Researcher: The target is glutaredoxin-1 from Neocopepoda: MTNKDKSYVEGQIKSKKVFVISKTYCPFATKAKDVLKKYDISPENIEILEIDGSEFCEEIQDYMKSLTGARTVPRVFIGGECIGGGSETESLHKSKKLEPMLKNVGAI

The starting nanobody, numbered sequentially along its chain, is: EVQLVESGGGLVQTGDSLRLSCAASGSDISLYAMAWFRQAPGKQRELVARVNTYGITNYADFAKVRFTISRDTAKQTVYLQMSSLRPEDTAVYYCAVLKKTDHYWGQGTQVTVSS

Folding the sequences together gives this model.
């Protein structure tokens, strides 16, 4: 099993154009992923980490609280910047602000 | 190197309002996410509010109704408007620059709310 711990998460935030901390059964995480699917984000530009089965789940959520102020999922990063969770992601999509953000970081 | 200086803290009564200011120098804060954190004695530092480079704000649950983060990039200053203060809000409040995974902190300003 690949060690997808705090260090892995930190690396993904620094390097991935779109990075999502998620849990497979979370409705808000599903909403964020569904919104992002509406864009032509190349697979190499997006990483989604499902933490609900990971031995590092608590460690990652603690890191999210220290880094972003919230341990809840989803945590959505665009160009290394946390934009929030599912509600914030949907709001940006509906206000037509999400596409320019994705283009600005080169995700699309 | 960015330098952050917080001000506006003090002793206030339950129900009062306060406006905290964070003056930044040494870097253009419009390029980075900015945040307020707080730390009460014996507790871990916790987010109060964040505004990112896109202008998106996020608030802790305790702050969503009562606190507002804003910034003035021309003045290189970030604000935290706090209203309806409670004794539970007593803490040192820190301004921060958030550079992806790195946090750069000010020295903090004490807010004490008496009953």

How does it sit?

Modeller: All structures and binding effects here are computed, not measured. In the binder's CDR3, Lys100, Thr101 and His103 meet the target's helical residues Glu10, Ile13, Lys14 and Leu67. In CDR2, Tyr54 and Ile56 rest on target Met101, with Ile56 also reaching Ile83 and Leu92. Framework Leu47 lies against target Gly69.

Researcher: Rate Thr101Val as a modification to binding.

Modeller: Neutral, the prediction suggests. Valine swaps a hydroxyl for a methyl and keeps the same contacts with target Glu10, Ile13, Lys14 and Leu67, so the hydroxyl seems dispensable. The starting design remains the current lead.

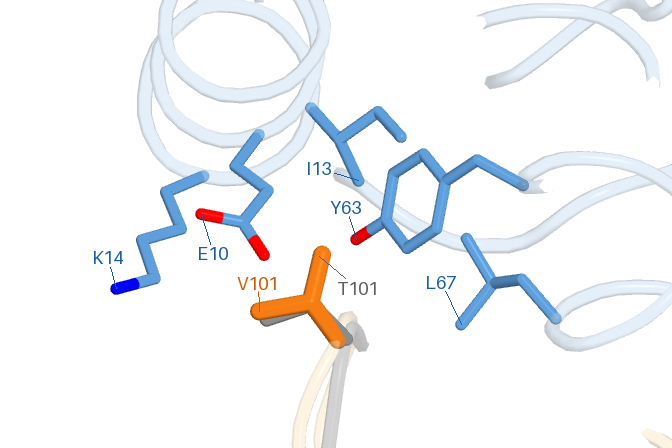
Thr101Val by target Glu10, Ile13, Lys14 and Leu67, with the old side chain gray, the new orange and target residues blue. Throughout, dashed lines are the polar contacts of just the one model drawn; only those that persist from model to model count as bonds in the text.

Researcher: How do Arg50Gly and Thr101Leu alter recognition of the target?

Modeller: Predicted recognition worsens, and the mutant cannot be placed reliably. Glycine removes a CDR2 arginine that grazes target Thr68 and Cys82, while leucine enlarges an already packed side chain. Either could be responsible.

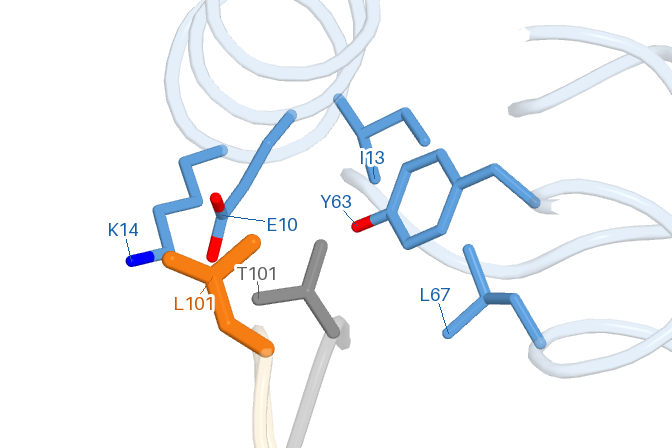
Thr101Leu near target Glu10, Ile13, Lys14 and Leu67.

Researcher: How would you characterise the impact of Asn52Asp with Asn58Asp on the bound state?

Modeller: It is destabilised in the model, with no dependable pose. Both CDR2 asparagines skim the target strand, Asn52 near Glu81 and Asn58 near Glu88. Those glutamates plausibly repel the new negative charges.

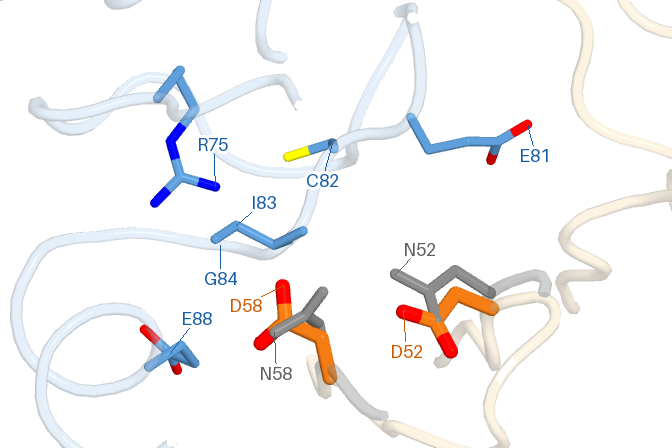
Asn52Asp and Asn58Asp near target Glu81, Cys82, Ile83 and Glu88.

Researcher: Rate Lys100Gly together with Thr101Val.

Modeller: Harmful, by prediction, leaving the pose uncertain. Valine alone is neutral, so suspicion falls on glycine. It removes a lysine that hydrogen-bonds to the target's Lys14 backbone and lies against Gly80, and it may loosen CDR3.

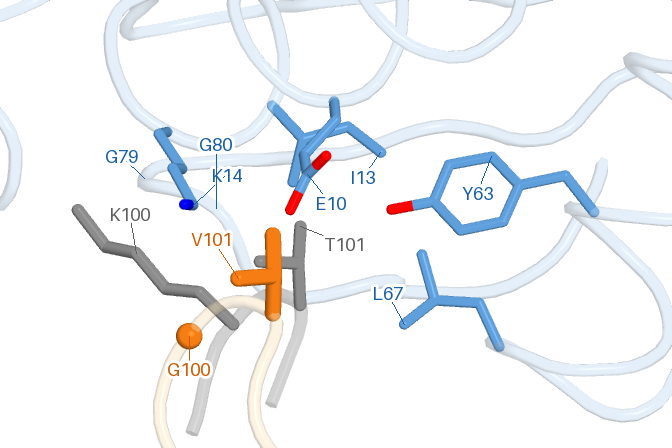
Lys100Gly and Thr101Val near target Ile13, Lys14, Leu67 and Gly80.

Researcher: How does Tyr54Phe alter recognition?

Modeller: Recognition is predicted to worsen, and no convincing pose emerges. Tyrosine rests on target Met101, and phenylalanine lacks only its hydroxyl. A polar group may suit this spot, though the contacts don't show why.

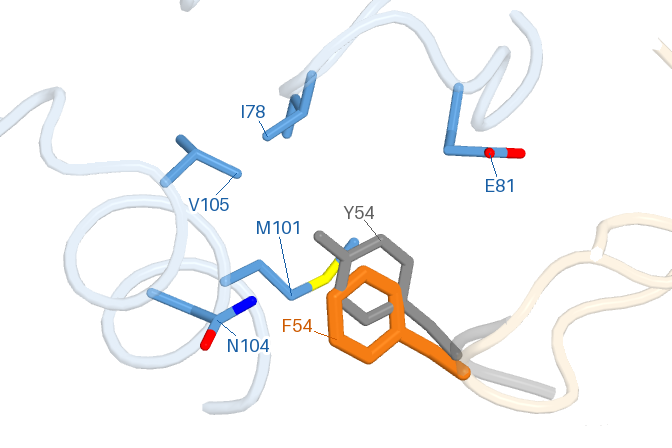
Tyr54Phe near target Glu81, Met101 and Asn104.

Researcher: What do Arg50Glu and Ile56Phe do to the bound state?

Modeller: The modelled complex is destabilised, its geometry unresolved. Glutamate reverses the charge beside target Thr68 and Cys82, and phenylalanine may crowd the hydrophobic patch of Ile83, Leu92 and Met101 where isoleucine sits. Their effects cannot be separated.

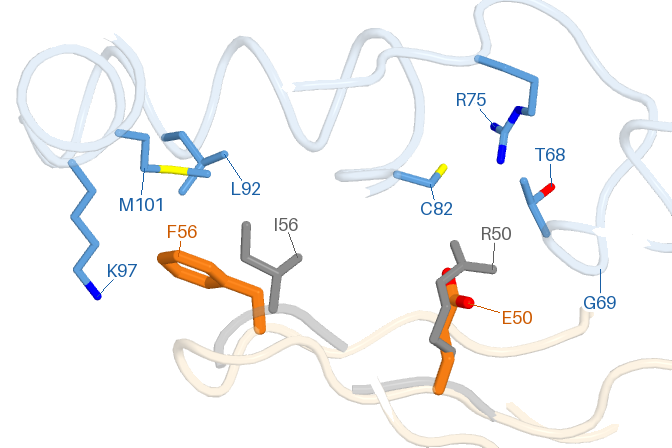
Arg50Glu and Ile56Phe near target Thr68, Cys82, Leu92 and Met101.

Researcher: Rate Thr53Tyr.

Modeller: Harmful to predicted binding, with no trustworthy placement. This CDR2 threonine only brushes target Glu81, and there may be too little room for an aromatic ring.

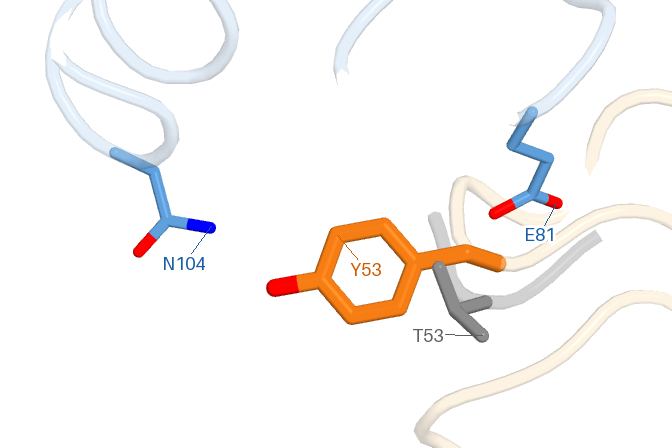
Thr53Tyr near target Glu81 and Asn104.

Researcher: How do Asn52Leu and Thr53Ser alter recognition?

Modeller: Predicted recognition improves, making this mutant the current lead. Two glancing contacts become firm: Leu52 lays its hydrophobic side chain on target Ile83, and Ser53 hydrogen-bonds to Glu81 through both backbone and side chain. Binder Ile56 leaves Ile83, while Lys100 settles against target Lys14. Both substitutions may contribute.

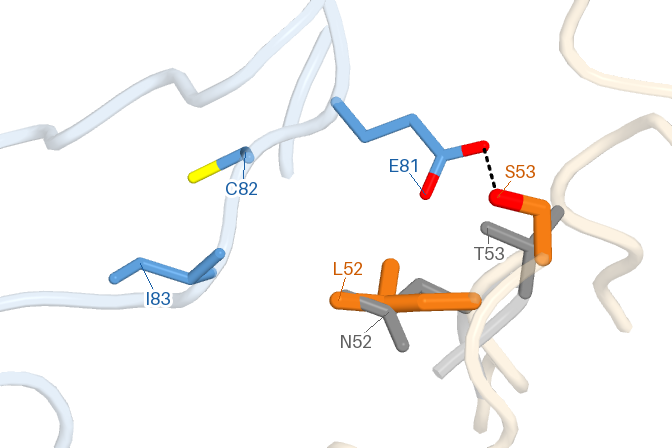
Asn52Leu and Thr53Ser beside target Glu81, Cys82 and Ile83.

Researcher: Characterise the impact of Leu31Ser with Lys100Asn.

Modeller: The bound state is predicted to be destabilised. In CDR1, Ser31 loses leucine's faint contact with target Glu81. The shorter Asn100 gives up the bond to the target's Lys14 backbone and merely grazes Lys14 and Gly80. New hydrogen bonds from binder Thr101 to Glu10 and His103 to Leu67 apparently don't compensate.

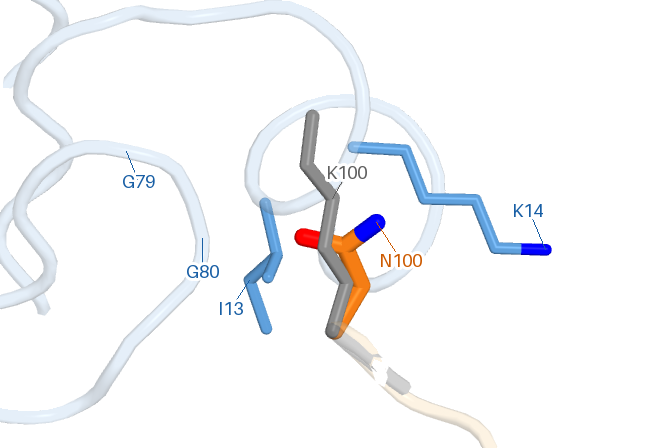
Lys100Asn near target Ile13, Lys14, Gly79 and Gly80.

Researcher: Rate Arg50Lys with Ser53Ala.

Modeller: Very harmful, the model indicates, and the pose becomes unreliable. In the current lead, Arg50 hydrogen-bonds to the backbones of target Thr68 and Cys82, despite the like-charged Arg75 nearby. Lysine may not reproduce that bridge, and alanine lacks the hydroxyl that bonds to Glu81.

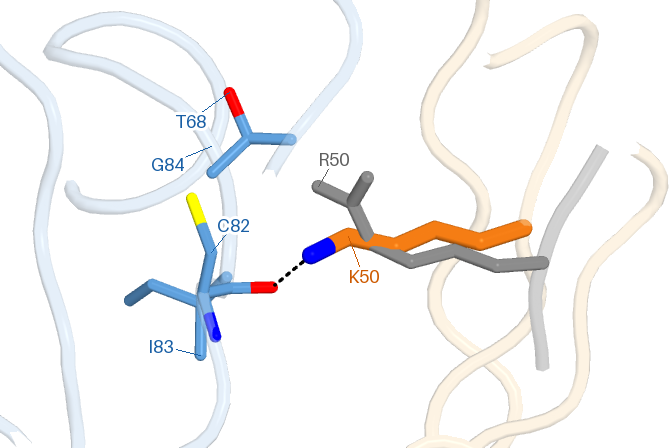
Arg50Lys near target Thr68, Cys82, Ile83 and Gly84.

Researcher: How does Tyr54Ser alter recognition?

Modeller: Recognition improves in the prediction, and this becomes the current lead. Serine hardly reaches target Met101, where tyrosine lay snugly, so contacts don't explain the gain. Given the phenylalanine result, the position may favor a hydroxyl without needing a ring.

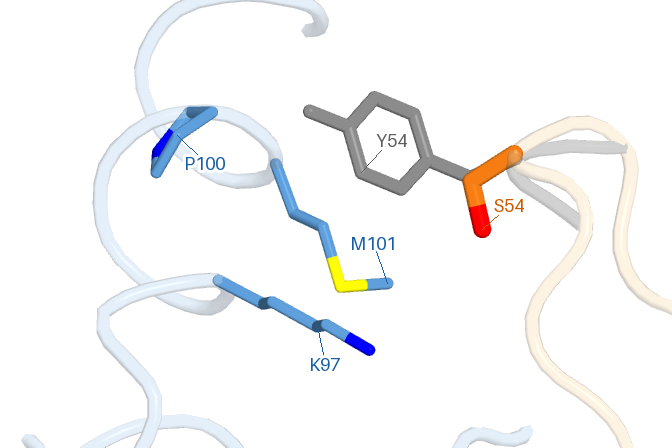
Tyr54Ser near target Lys97, Pro100 and Met101.

Researcher: What is the impact of Leu31Lys and Ala33Ser on the bound state?

Modeller: The computed complex is stabilised, and both substitutions join the current lead. In CDR1, Ser33 keeps alanine's backbone hydrogen bond to target Glu81 and adds another through its hydroxyl. Lys31 drops leucine's light touch on Glu81 and finds no lasting partner, though its charge could help from a distance.

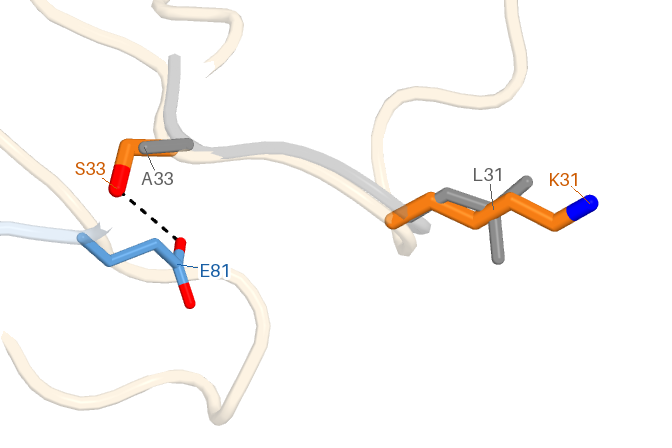
Leu31Lys and Ala33Ser near target Glu81.

Researcher: Rate Leu52Ile with Thr101Tyr.

Modeller: Strongly harmful, by prediction, with no settled pose. Isoleucine branches closer to the backbone and may fit target Glu81 and Ile83 less well than leucine. Tyrosine may overfill threonine's place between the target helices.

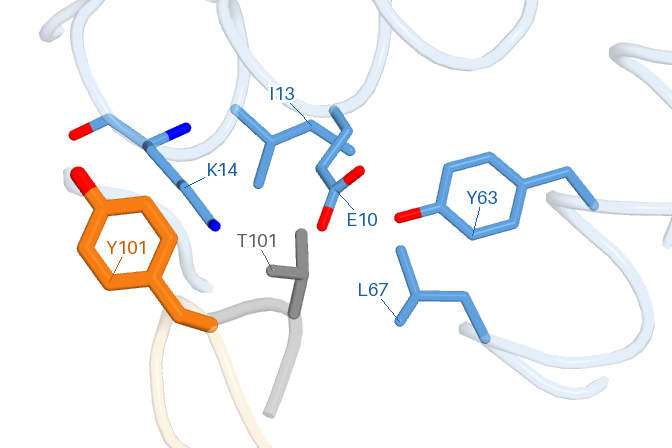
Thr101Tyr near target Glu10, Ile13, Tyr63 and Leu67.

Researcher: How do Asp28Ser and Asn58Gln alter recognition?

Modeller: Modelled recognition worsens. Position 28 in CDR1 makes no steady contact either way. The longer Gln58 turns a glancing contact into a hydrogen bond with the target's Ile83 backbone, but binder Arg50 loses its bond to Cys82, and Lys100 its packing on Lys14. The new bond may cost more than it brings.

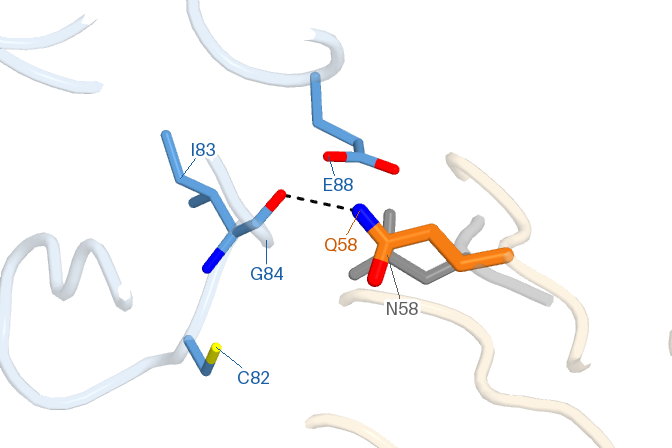
Asn58Gln beside target Cys82, Ile83, Gly84 and Glu88.

Researcher: Characterise the impact of Ser33Asn with Thr101Ile.

Modeller: The bound state is expected to be greatly destabilised, and its arrangement is unclear. Asparagine may be too long to keep serine's two bonds to target Glu81, while isoleucine adds bulk against Ile13 and Leu67.

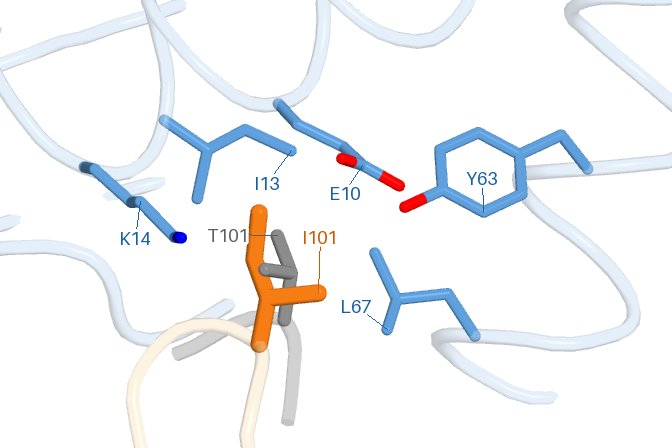
Thr101Ile near target Glu10, Ile13, Lys14 and Leu67.

Researcher: Rate Tyr32Trp with Thr101Phe.

Modeller: Very harmful to predicted binding, without a credible pose. Tryptophan enlarges a CDR1 residue that skims target Glu81, and phenylalanine may crowd Ile13 and Leu67. Every enlargement at binder position 101 fares poorly, but always alongside another substitution.

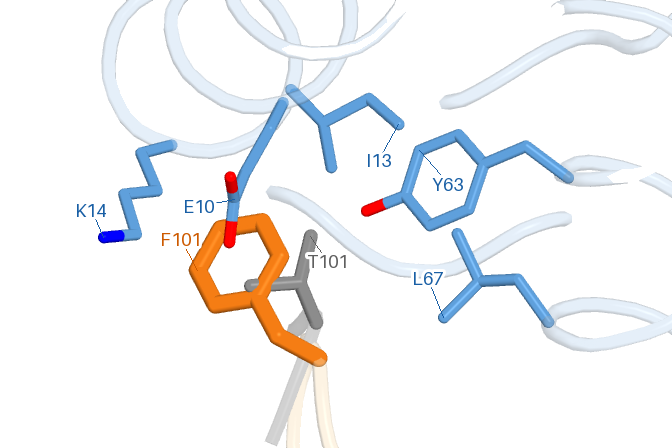
Thr101Phe near target Ile13, Lys14, Tyr63 and Leu67.

Researcher: How do Ser33Asp and Asn58Ser alter recognition?

Modeller: Predicted recognition worsens sharply, and the placement is doubtful. Aspartate sets a negative charge where serine donates a hydrogen bond to target Glu81, a likely source of repulsion. Ser58 shortens a side chain that only brushes Cys82, Ile83, Gly84 and Glu88.

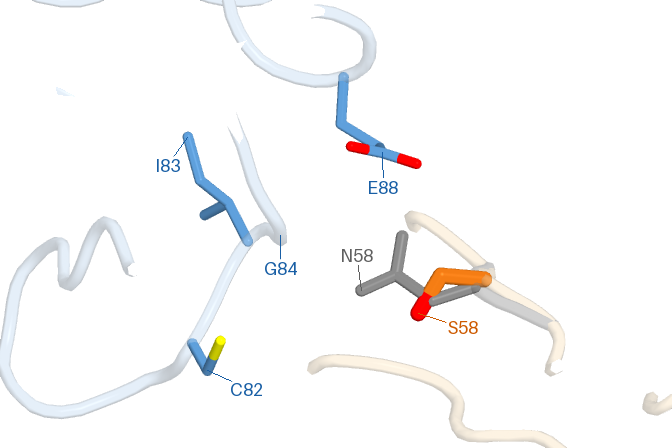
Asn58Ser near target Cys82, Ile83, Gly84 and Glu88.

Researcher: What do Tyr32Gly and Arg50Asp do to the bound state?

Modeller: It is severely destabilised in the model. Gly32 still grazes target Glu81, but Asp50 loses arginine's bonds to Thr68 and Cys82, probably because it is short and cannot donate to backbone carbonyls. Binder Ser33 also loses its backbone bond to Glu81, and His103 its packing on Leu67. New bonds from Asn58 to target Cys82 and Thr101 to Glu10 don't make up for this.

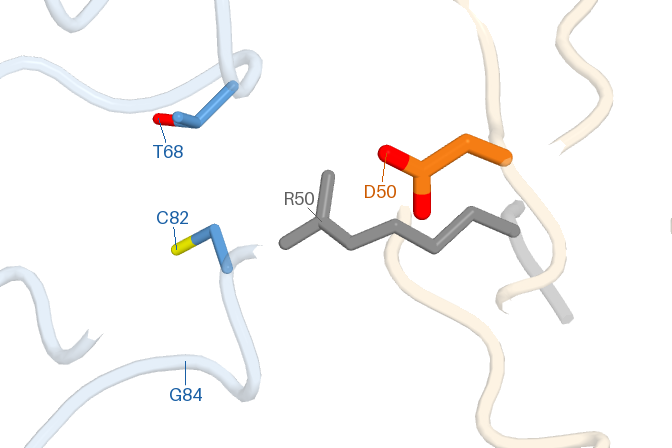
Arg50Asp near target Thr68, Cys82 and Gly84.

Researcher: Which design comes out best overall?

Modeller: The one carrying Leu31Lys, Ala33Ser, Asn52Leu, Thr53Ser and Tyr54Ser, predicted to bind far better than the start, with a confidently modelled interface: EVQLVESGGGLVQTGDSLRLSCAASGSDISKYSMAWFRQAPGKQRELVARVLSSGITNYADFAKVRFTISRDTAKQTVYLQMSSLRPEDTAVYYCAVLKKTDHYWGQGTQVTVSS

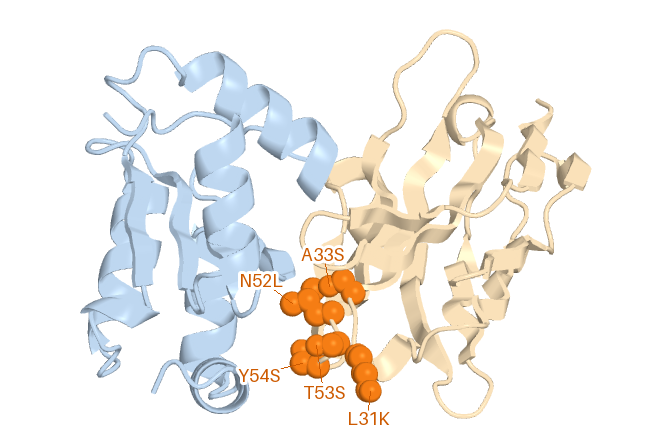
The final complex, target pale blue and binder pale orange, with side chains that differ from the start as orange spheres.

Researcher: What does this target want from a binder?

Modeller: The predictions favor small hydroxyl side chains at binder positions 33 and 53, each bonding to target Glu81 through both backbone and side chain. They favor arginine at 50, bridging the Thr68 and Cys82 backbones, and aliphatic packing from Leu52 on Ile83 and Ile56 on Leu92 and Lys97. Serine is preferred at 54. In CDR3, they favor a long lysine at 100 reaching the target's Lys14 backbone, and a compact threonine or valine at 101 against Ile13 and Leu67.

They disfavor acidic side chains facing the target's Glu81 strand, replacing Arg50 or Lys100, and bulk at 53 or 101. Most of these preferences come from paired substitutions, so each position's share remains an inference.